# Tuning a minibinder against a Larsenimonas SCP2 protein

The target was the SCP2 sterol-binding domain-containing protein from Larsenimonas: MHSLIESIRERLENHFNPRAARGIRNVFVFDLTDEKTYTLLIDDGTMQFDQYRHPEPDITFITDSATLERIFNGEVSGTTAMMMGDIKAEGDWMVATRLKRLFKTIK

The starting design was a 94-residue minibinder: SIKEELISIFDRIKKVFSKEIDSEEFDEIAKDFKRFLFDKKLSKKQIRSFSNFFSSFFKQYRNKIAKDDPDDAEKFARLARLFSRLLRRLIEER

The predicted pose of the binder on its target:
């Protein structure tokens, strides 16, 4: 069964730019109100998007899976979603701007 | 107008703190904010979300600046407080 989260994972994997991730280590936690918690780990040219809560995130996003999909599809920018209250961020949200360089579809 | 004053604060921050501010990021945020100011009627929930976003956004920039220059961080904080006050006035007038 193809879930919305599995669609998100496929999009991240398909649009990941490993060269942009060279020398970068960042941990992004996604607390989804309608799903389990997911962690995106960027580590020196690699990415992992898996169901778990990393203990030391750089930033934690609180949102729902539909909003997350729209952001990762490029349908809405992360900044716009944060301003409108559709996604909240706790932590170093300046680190979140790196997602645009790491994934071609993120605005 | 209050809207013009709000937009001008972004220009002042970028000009004064050009070494500490990622200008592409700041321009993107200012552009999105300007679009919302002139686009359509915002709900109370959306207006509160703007206040929360900019409070957090300015706090993180202030903290980054303070690591290198506490006097500049205080100058930044004064501009951020002015922005917050103007935003509240704009929200209350709607």
């Amino acid at each position: 069964m193809h879930s919305l989260i599995e669609s998100i994972r496929e999009r991240l994997e398909n649009h990941f730019n490993p060269r942009a991730a060279r020398g970068i280590r960042n941990v992004f936690v996604f607390d989804l109100t309608d799903e389990k918690t997911y962690t995106l780990l960027i580590d020196d040219g690699t990415m992992q998007f898996d169901q778990y809560r990393h203990p030391e995130p750089d930033i934690t996003f609180i949102t729902d899976s539909a909003t997350l999909e729209r952001i990762f599809n490029g349908e809405v920018s992360g900044t716009t979603a944060m301003m409108m209250g559709d996604i909240k961020a706790e932590g170093d949200w300046m680190v979140a701007t790196r997602l645009k360089r790491l994934f071609k579809t993120i605005k | 107008s209050i809207k013009e004053e709000l937009i001008s604060i972004f220009d002042r921050i970028k000009k004064v703190f050009s070494k500490e501010i990622d200008s592409e990021e700041f321009d993107e945020i200012a552009k999105d904010f300007k679009r919302f100011l002139f686009d359509k009627k915002l709900s109370k929930k959306q207006i509160r979300s703007f206040s929360n976003f900019f409070s957090s956004f300015f706090k993180q920039y202030r903290n980054k600046i303070a690591k290198d220059d506490p006097d500049d961080a205080e100058k930044f904080a004064r501009l951020a407080r002015l922005f917050s006050r103007l935003l509240r006035r704009l929200i209350e007038e709607r």

Every complex here was modelled, so the contacts and binding outcomes are predictions, not measurements.

The site on the target was largely hydrophobic, built around M82, M83, M84, W93 and M94, with polar groups from T79, T80 and K100. The binder met it with helices 2 and 3.

## Candidate 1: F36->L and Q60->H

The F36->L, Q60->H variant's predicted grip on the target was looser than before. In the starting binder, F36 (helix 2) lay against target T80 and M84, while Q60 (helix 3) hydrogen-bonded to the backbone of target G91 and W93. The variant could not be placed reliably, leaving the cause open, and the starting design stayed.

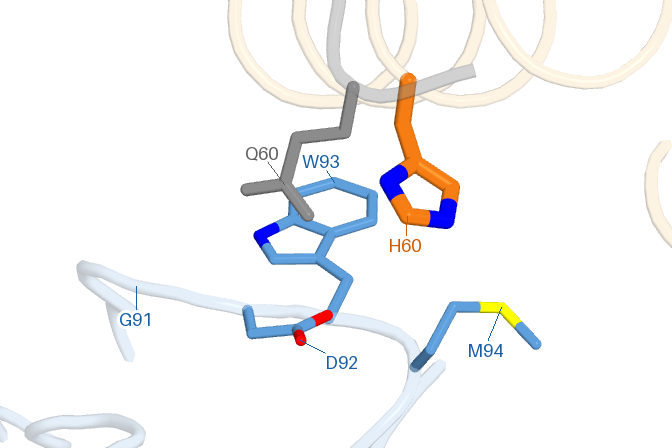
Q60->H near target G91, D92, W93 and M94, with the old side chain gray, the new one orange and target residues blue. Each close-up shows one of several predicted models, with close polar atoms joined by dashes; the discussion ignores those that don't recur across predictions.

## Candidate 2: S56->E

The binder bearing S56->E was predicted to outperform the running best by a wide margin. On helix 3, serine had only grazed target W93, whereas glutamate rested against it, probably thanks to its longer reach. Binder F53 also gained target T79, while binder F50 lost target M84. This became the running best.

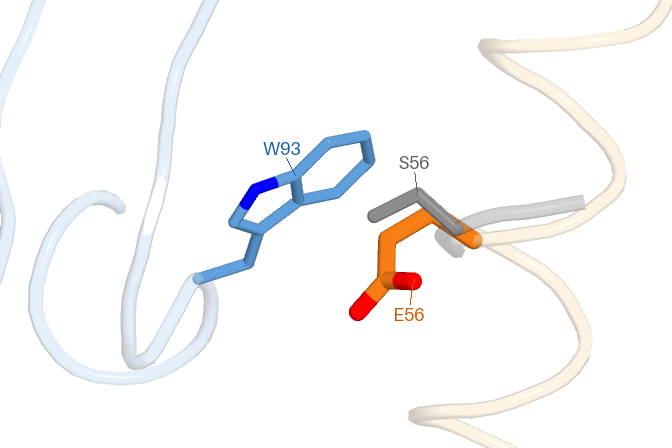
S56->E beside target W93.

## Candidate 3: I29->V and A30->E

The expected effect of I29->V with A30->E on affinity was strongly detrimental. On helix 2, I29 had touched target T79 and M83, and A30 had no lasting contact. Trimming isoleucine may have cost hydrophobic packing, but no dependable binding position emerged to show it. Neither was kept.

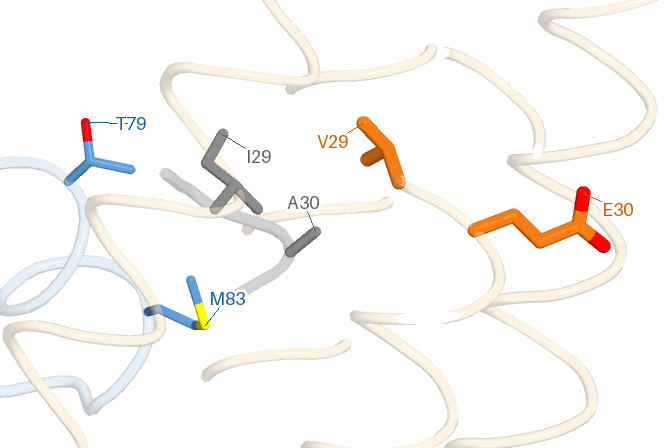
I29->V and A30->E laid onto the earlier design's pose, near target T79 and M83.

## Candidate 4: I29->L and E56->Q

The I29->L, E56->Q variant showed greatly reduced binding in the model and was dropped. Q56 still met target W93, but L29 lost target T79 and M83. The binder shifted, bringing its L6 and F10 onto the target and breaking its E28 salt bridge to target K100. Isoleucine's particular branching may have helped seat helix 2.

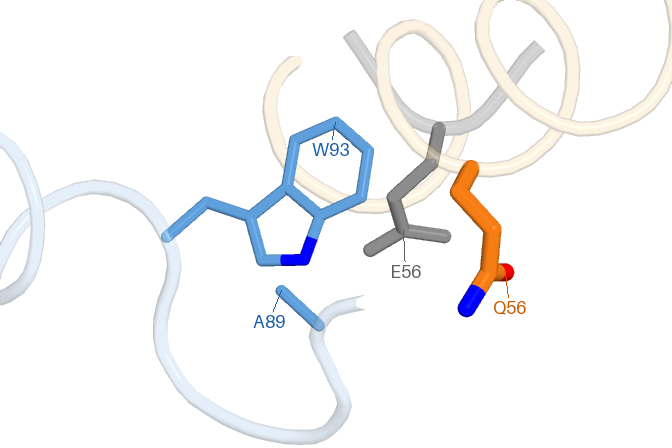
E56->Q with target A89 and W93.

## Candidate 5: E56->D and D68->K

With E56->D and D68->K, the modelled grip loosened. Aspartate, one methylene shorter than glutamate, lost target W93, while binder position 68 on helix 3 had no stable contact in either form. That suggested reach mattered more than negative charge at binder position 56. The running best stood.

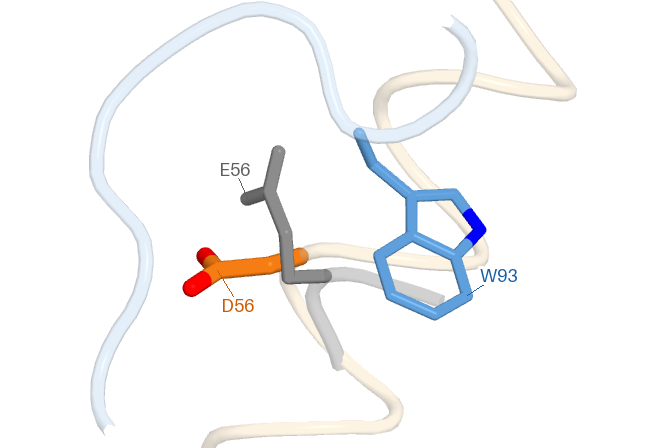
E56->D beside target W93.

## Candidate 6: F33->E and F53->M

The binder bearing F33->E and F53->M fell far short of the running best in the prediction. F33 (helix 2) had touched target M83, and F53 (helix 3) had spanned target T79, M82, M83 and W93. Losing two rings and adding a charge plausibly suited this greasy patch poorly, though the variant's placement was uncertain. Both were discarded.

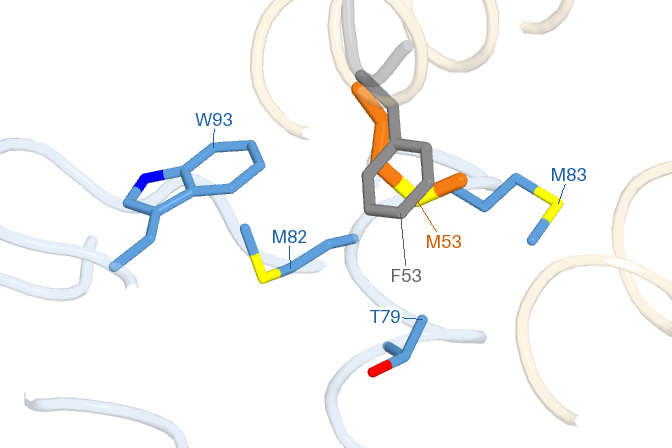
F53->M laid onto the earlier design's pose, with target T79, M82, M83 and W93.

## Candidate 7: E25->L and F36->L

The computed effect of E25->L with F36->L on affinity was beneficial. On helix 2, E25 had only brushed target T97, whereas L25 settled against both T97 and W93. L36 kept target T80 and M84 and added M83, and binder E24 gained a salt bridge to target R101. Either leucine could have helped by extending nonpolar contact, and both were carried forward.

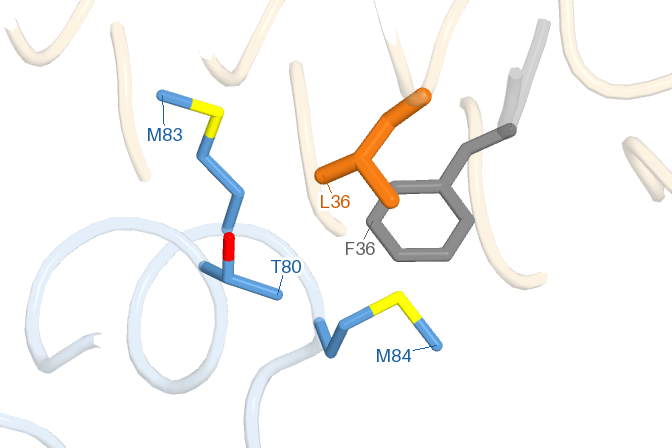
F36->L with target T80, M83 and M84.

## Candidate 8: Q46->M and K64->M

The Q46->M, K64->M variant showed essentially unchanged predicted binding. On helix 3, M46 met target M84 as glutamine had, and M64 lost lysine's faint touch on target M94. Extra hydrophobicity apparently bought little here, and neither substitution was retained.

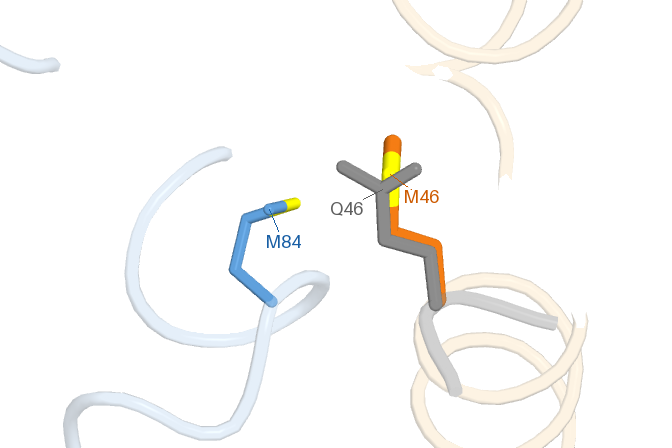
Q46->M beside target M84.

## Candidate 9: E56->K and F57->L

With E56->K and F57->L, the expected grip was about as tight as before. Both helix 3 positions stayed against target W93, and K56 added a salt bridge to target E90, while binder I29 lost target M83. The tolerated charge reversal fitted the idea that length mattered at binder position 56. The running best was unchanged.

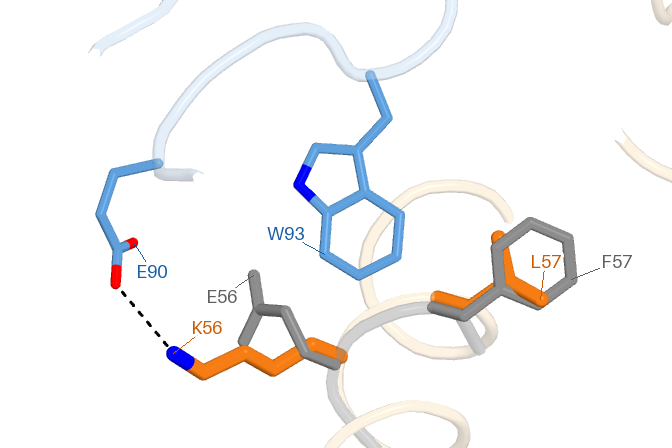
E56->K and F57->L with target E90 and W93.

## Candidate 10: F57->R and Y61->M

The binder bearing F57->R and Y61->M was predicted to underperform the running best badly. R57 still lay against target W93, but M61, a turn along helix 3, lost tyrosine's contact with target M94. Binder D22 lost that methionine too. Uncovering it, or putting a charge in a hydrophobic spot, may have been responsible. Neither was kept.

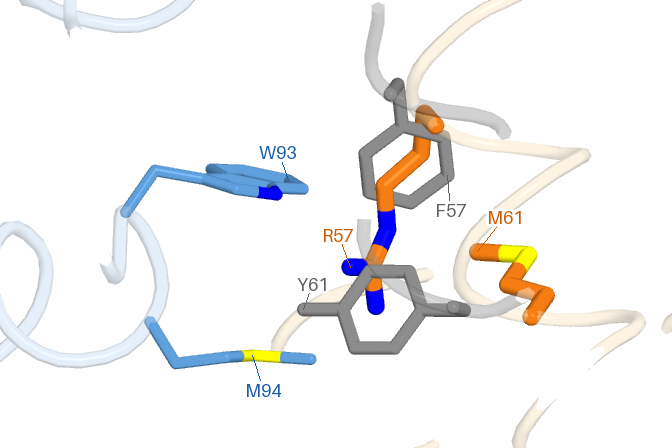
F57->R and Y61->M with target W93 and M94.

## Candidate 11: E24->R and F53->Y

For E24->R with F53->Y, the predicted effect on affinity was beneficial. R24 (helix 2) gave up the salt bridge to target R101, and Y53 kept the ring's contacts with target M82, M83 and W93. Binder S49 gained hydrogen bonds to the backbone of target M83 and G85, so the benefit may have been indirect. The pair entered the running best.

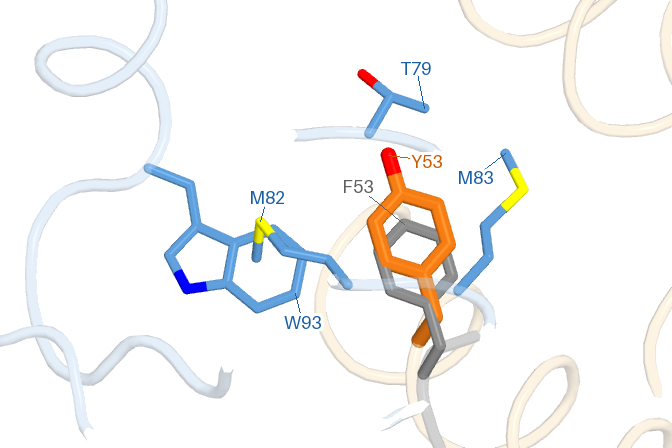
F53->Y with target T79, M82, M83 and W93.

## Candidate 12: D32->G and F33->V

The D32->G, F33->V variant showed improved binding in the model. On helix 2, glycine gave up aspartate's hydrogen bonds to target S77 and T80 and only skimmed M83, which V33 no longer reached. However, binder E28 gained a hydrogen bond to target S77, and binder L25 and E28 both met target T79. Smaller side chains perhaps let the helix settle differently. Both were carried forward.

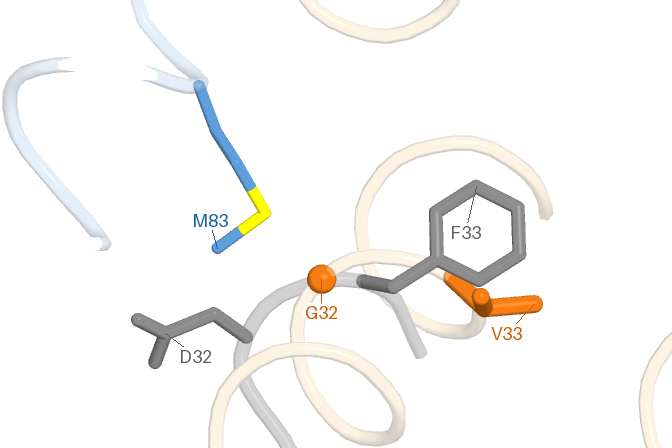
D32->G and F33->V near target M83, with the old binder laid onto the new pose.

## Candidate 13: R24->E and Q60->Y

The R24->E, Q60->Y variant's computed grip was far looser, and it was set aside. E24 turned a like-charge encounter with target K100 into a salt bridge, but binder E28 lost its own bridge there. Y60 gave up the backbone hydrogen bonds to target G91 and W93 and leaned on target M94, which binder Y61 and K64 lost. Those losses probably outweighed the new ion pair.

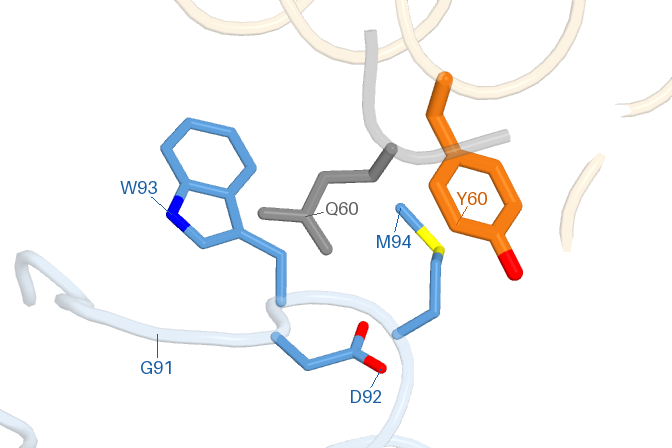
Q60->Y with target G91, D92, W93 and M94.

## Candidate 14: S49->K and Q60->Y

The binder bearing S49->K and Q60->Y was predicted to trail far behind the running best. S49 (helix 3) had hydrogen-bonded to the backbone of target M82, M83 and G85, so two backbone-binding side chains were replaced at once. That was a plausible cause, although no trustworthy pose was found. Neither substitution stayed.

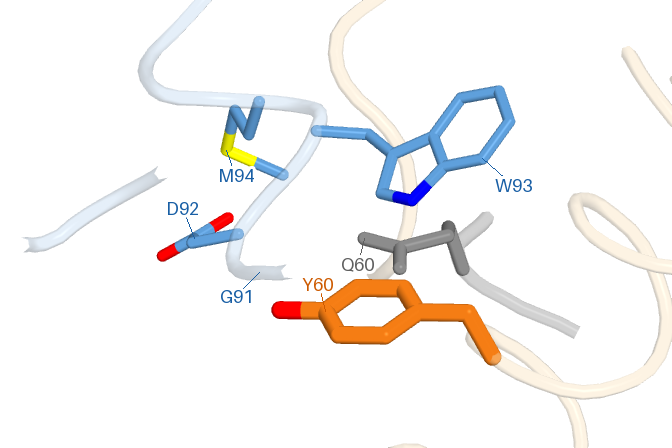
Q60->Y near target G91, D92, W93 and M94.

## Candidate 15: F50->I

The expected effect of F50->I on affinity was detrimental. On helix 3, isoleucine kept the main-chain hydrogen bond to target M83 and the contacts with M83 and M84. Elsewhere, binder R35 and L42 lost target M84, and binder L25 lost target T79. The ring may have supported the surrounding interface, and F50 remained.

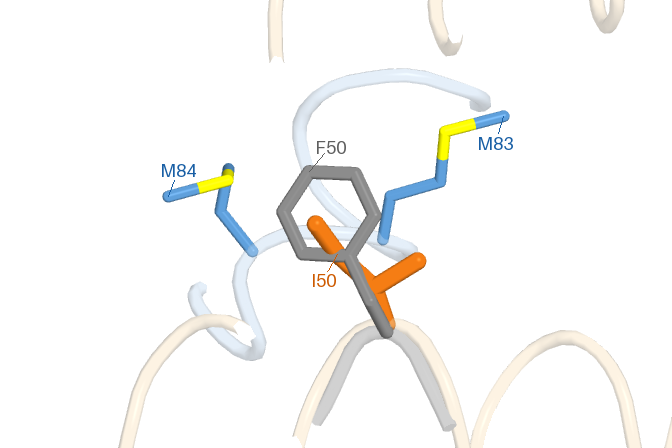
F50->I with target M83 and M84.

## Candidate 16: Q60->Y and D68->K

The Q60->Y, D68->K variant showed sharply reduced predicted binding and was dropped. Y60 hydrogen-bonded to target D92 and touched M94, in place of glutamine's bonds to the target backbone. Binder position 68 again made no lasting contact, leaving tyrosine the likelier cause.

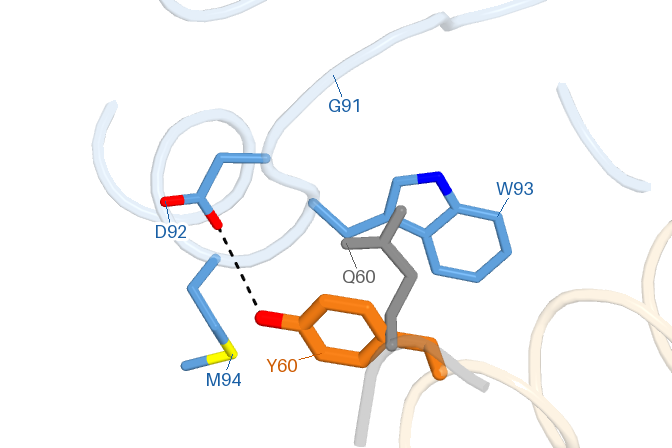
Q60->Y alongside target G91, D92, W93 and M94.

## Candidate 17: Y53->F and Q60->Y

With Y53->F and Q60->Y, the modelled grip was much looser. F53 retained target M82, M83 and W93. Y60 stayed against target W93 but again traded the backbone bonds for one to target D92, suggesting that packing could not replace glutamine's amide. The running best held.

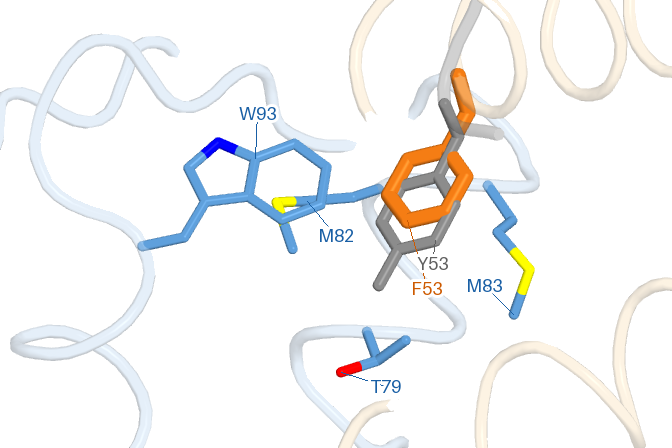
Y53->F with target T79, M82, M83 and W93.

## Candidate 18: F50->Y and F54->L

The binder bearing F50->Y and F54->L greatly underperformed the running best in the prediction. Y50 kept phenylalanine's contacts, and L54 (helix 3) engaged target M83 more fully. Yet binder R35 and L42 lost target M84, and binder S49 lost its bond to target M82. Altered packing between the binder's helices was one possible reason. Neither was kept.

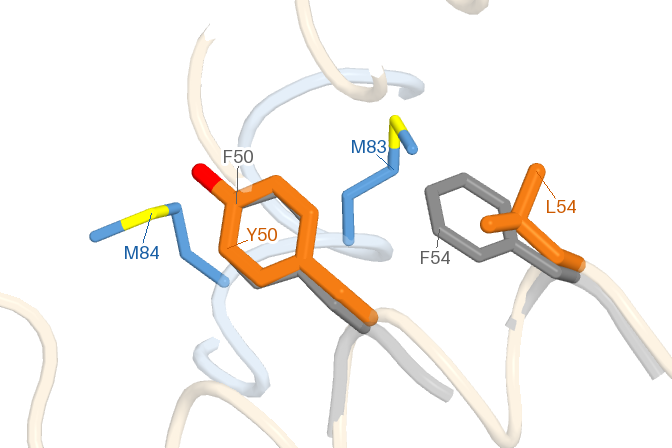
F50->Y and F54->L with target M83 and M84.

## The final design

Candidate 12 was the best overall, with predicted binding far better than the start. It carried E24->R, E25->L, D32->G, F33->V, F36->L, F53->Y and S56->E.

Its sequence was: SIKEELISIFDRIKKVFSKEIDSRLFDEIAKGVKRLLFDKKLSKKQIRSFSNYFSEFFKQYRNKIAKDDPDDAEKFARLARLFSRLLRRLIEER

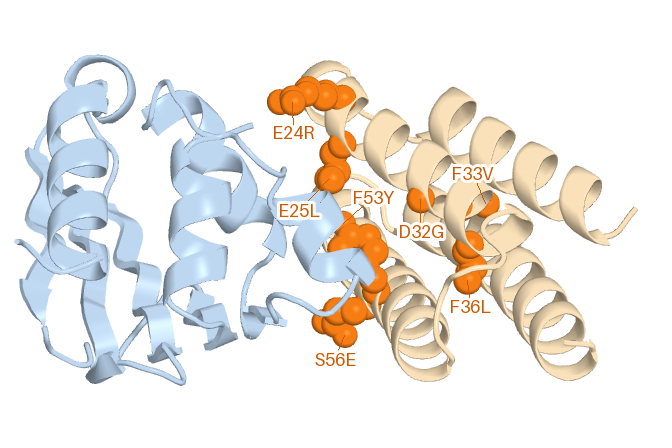
The whole final complex, with the target pale blue, the binder pale orange and side chains that differ from the start as orange spheres.

## What this target wants

The predictions favored hydrophobic cover for target M82, M83, M84 and W93, flanked by hydrogen bonds to the target backbone. On binder helix 3, that meant phenylalanine at 50, an aromatic ring at 53 and a side chain at 56 long enough to reach target W93, with either charge tolerated. Binder S49 and Q60 bonded to the backbone, and Y61 covered target M94.

On binder helix 2, they favored leucines at 25 and 36, isoleucine at 29, small residues at 32 and 33, and E28 paired with target K100, although the substitutions there were only tested in pairs.

The predictions argued against shortening binder residue 56 or replacing F50, even where its direct contacts survived. Most consistently, they disfavored a ring in place of binder Q60, whichever substitution accompanied it.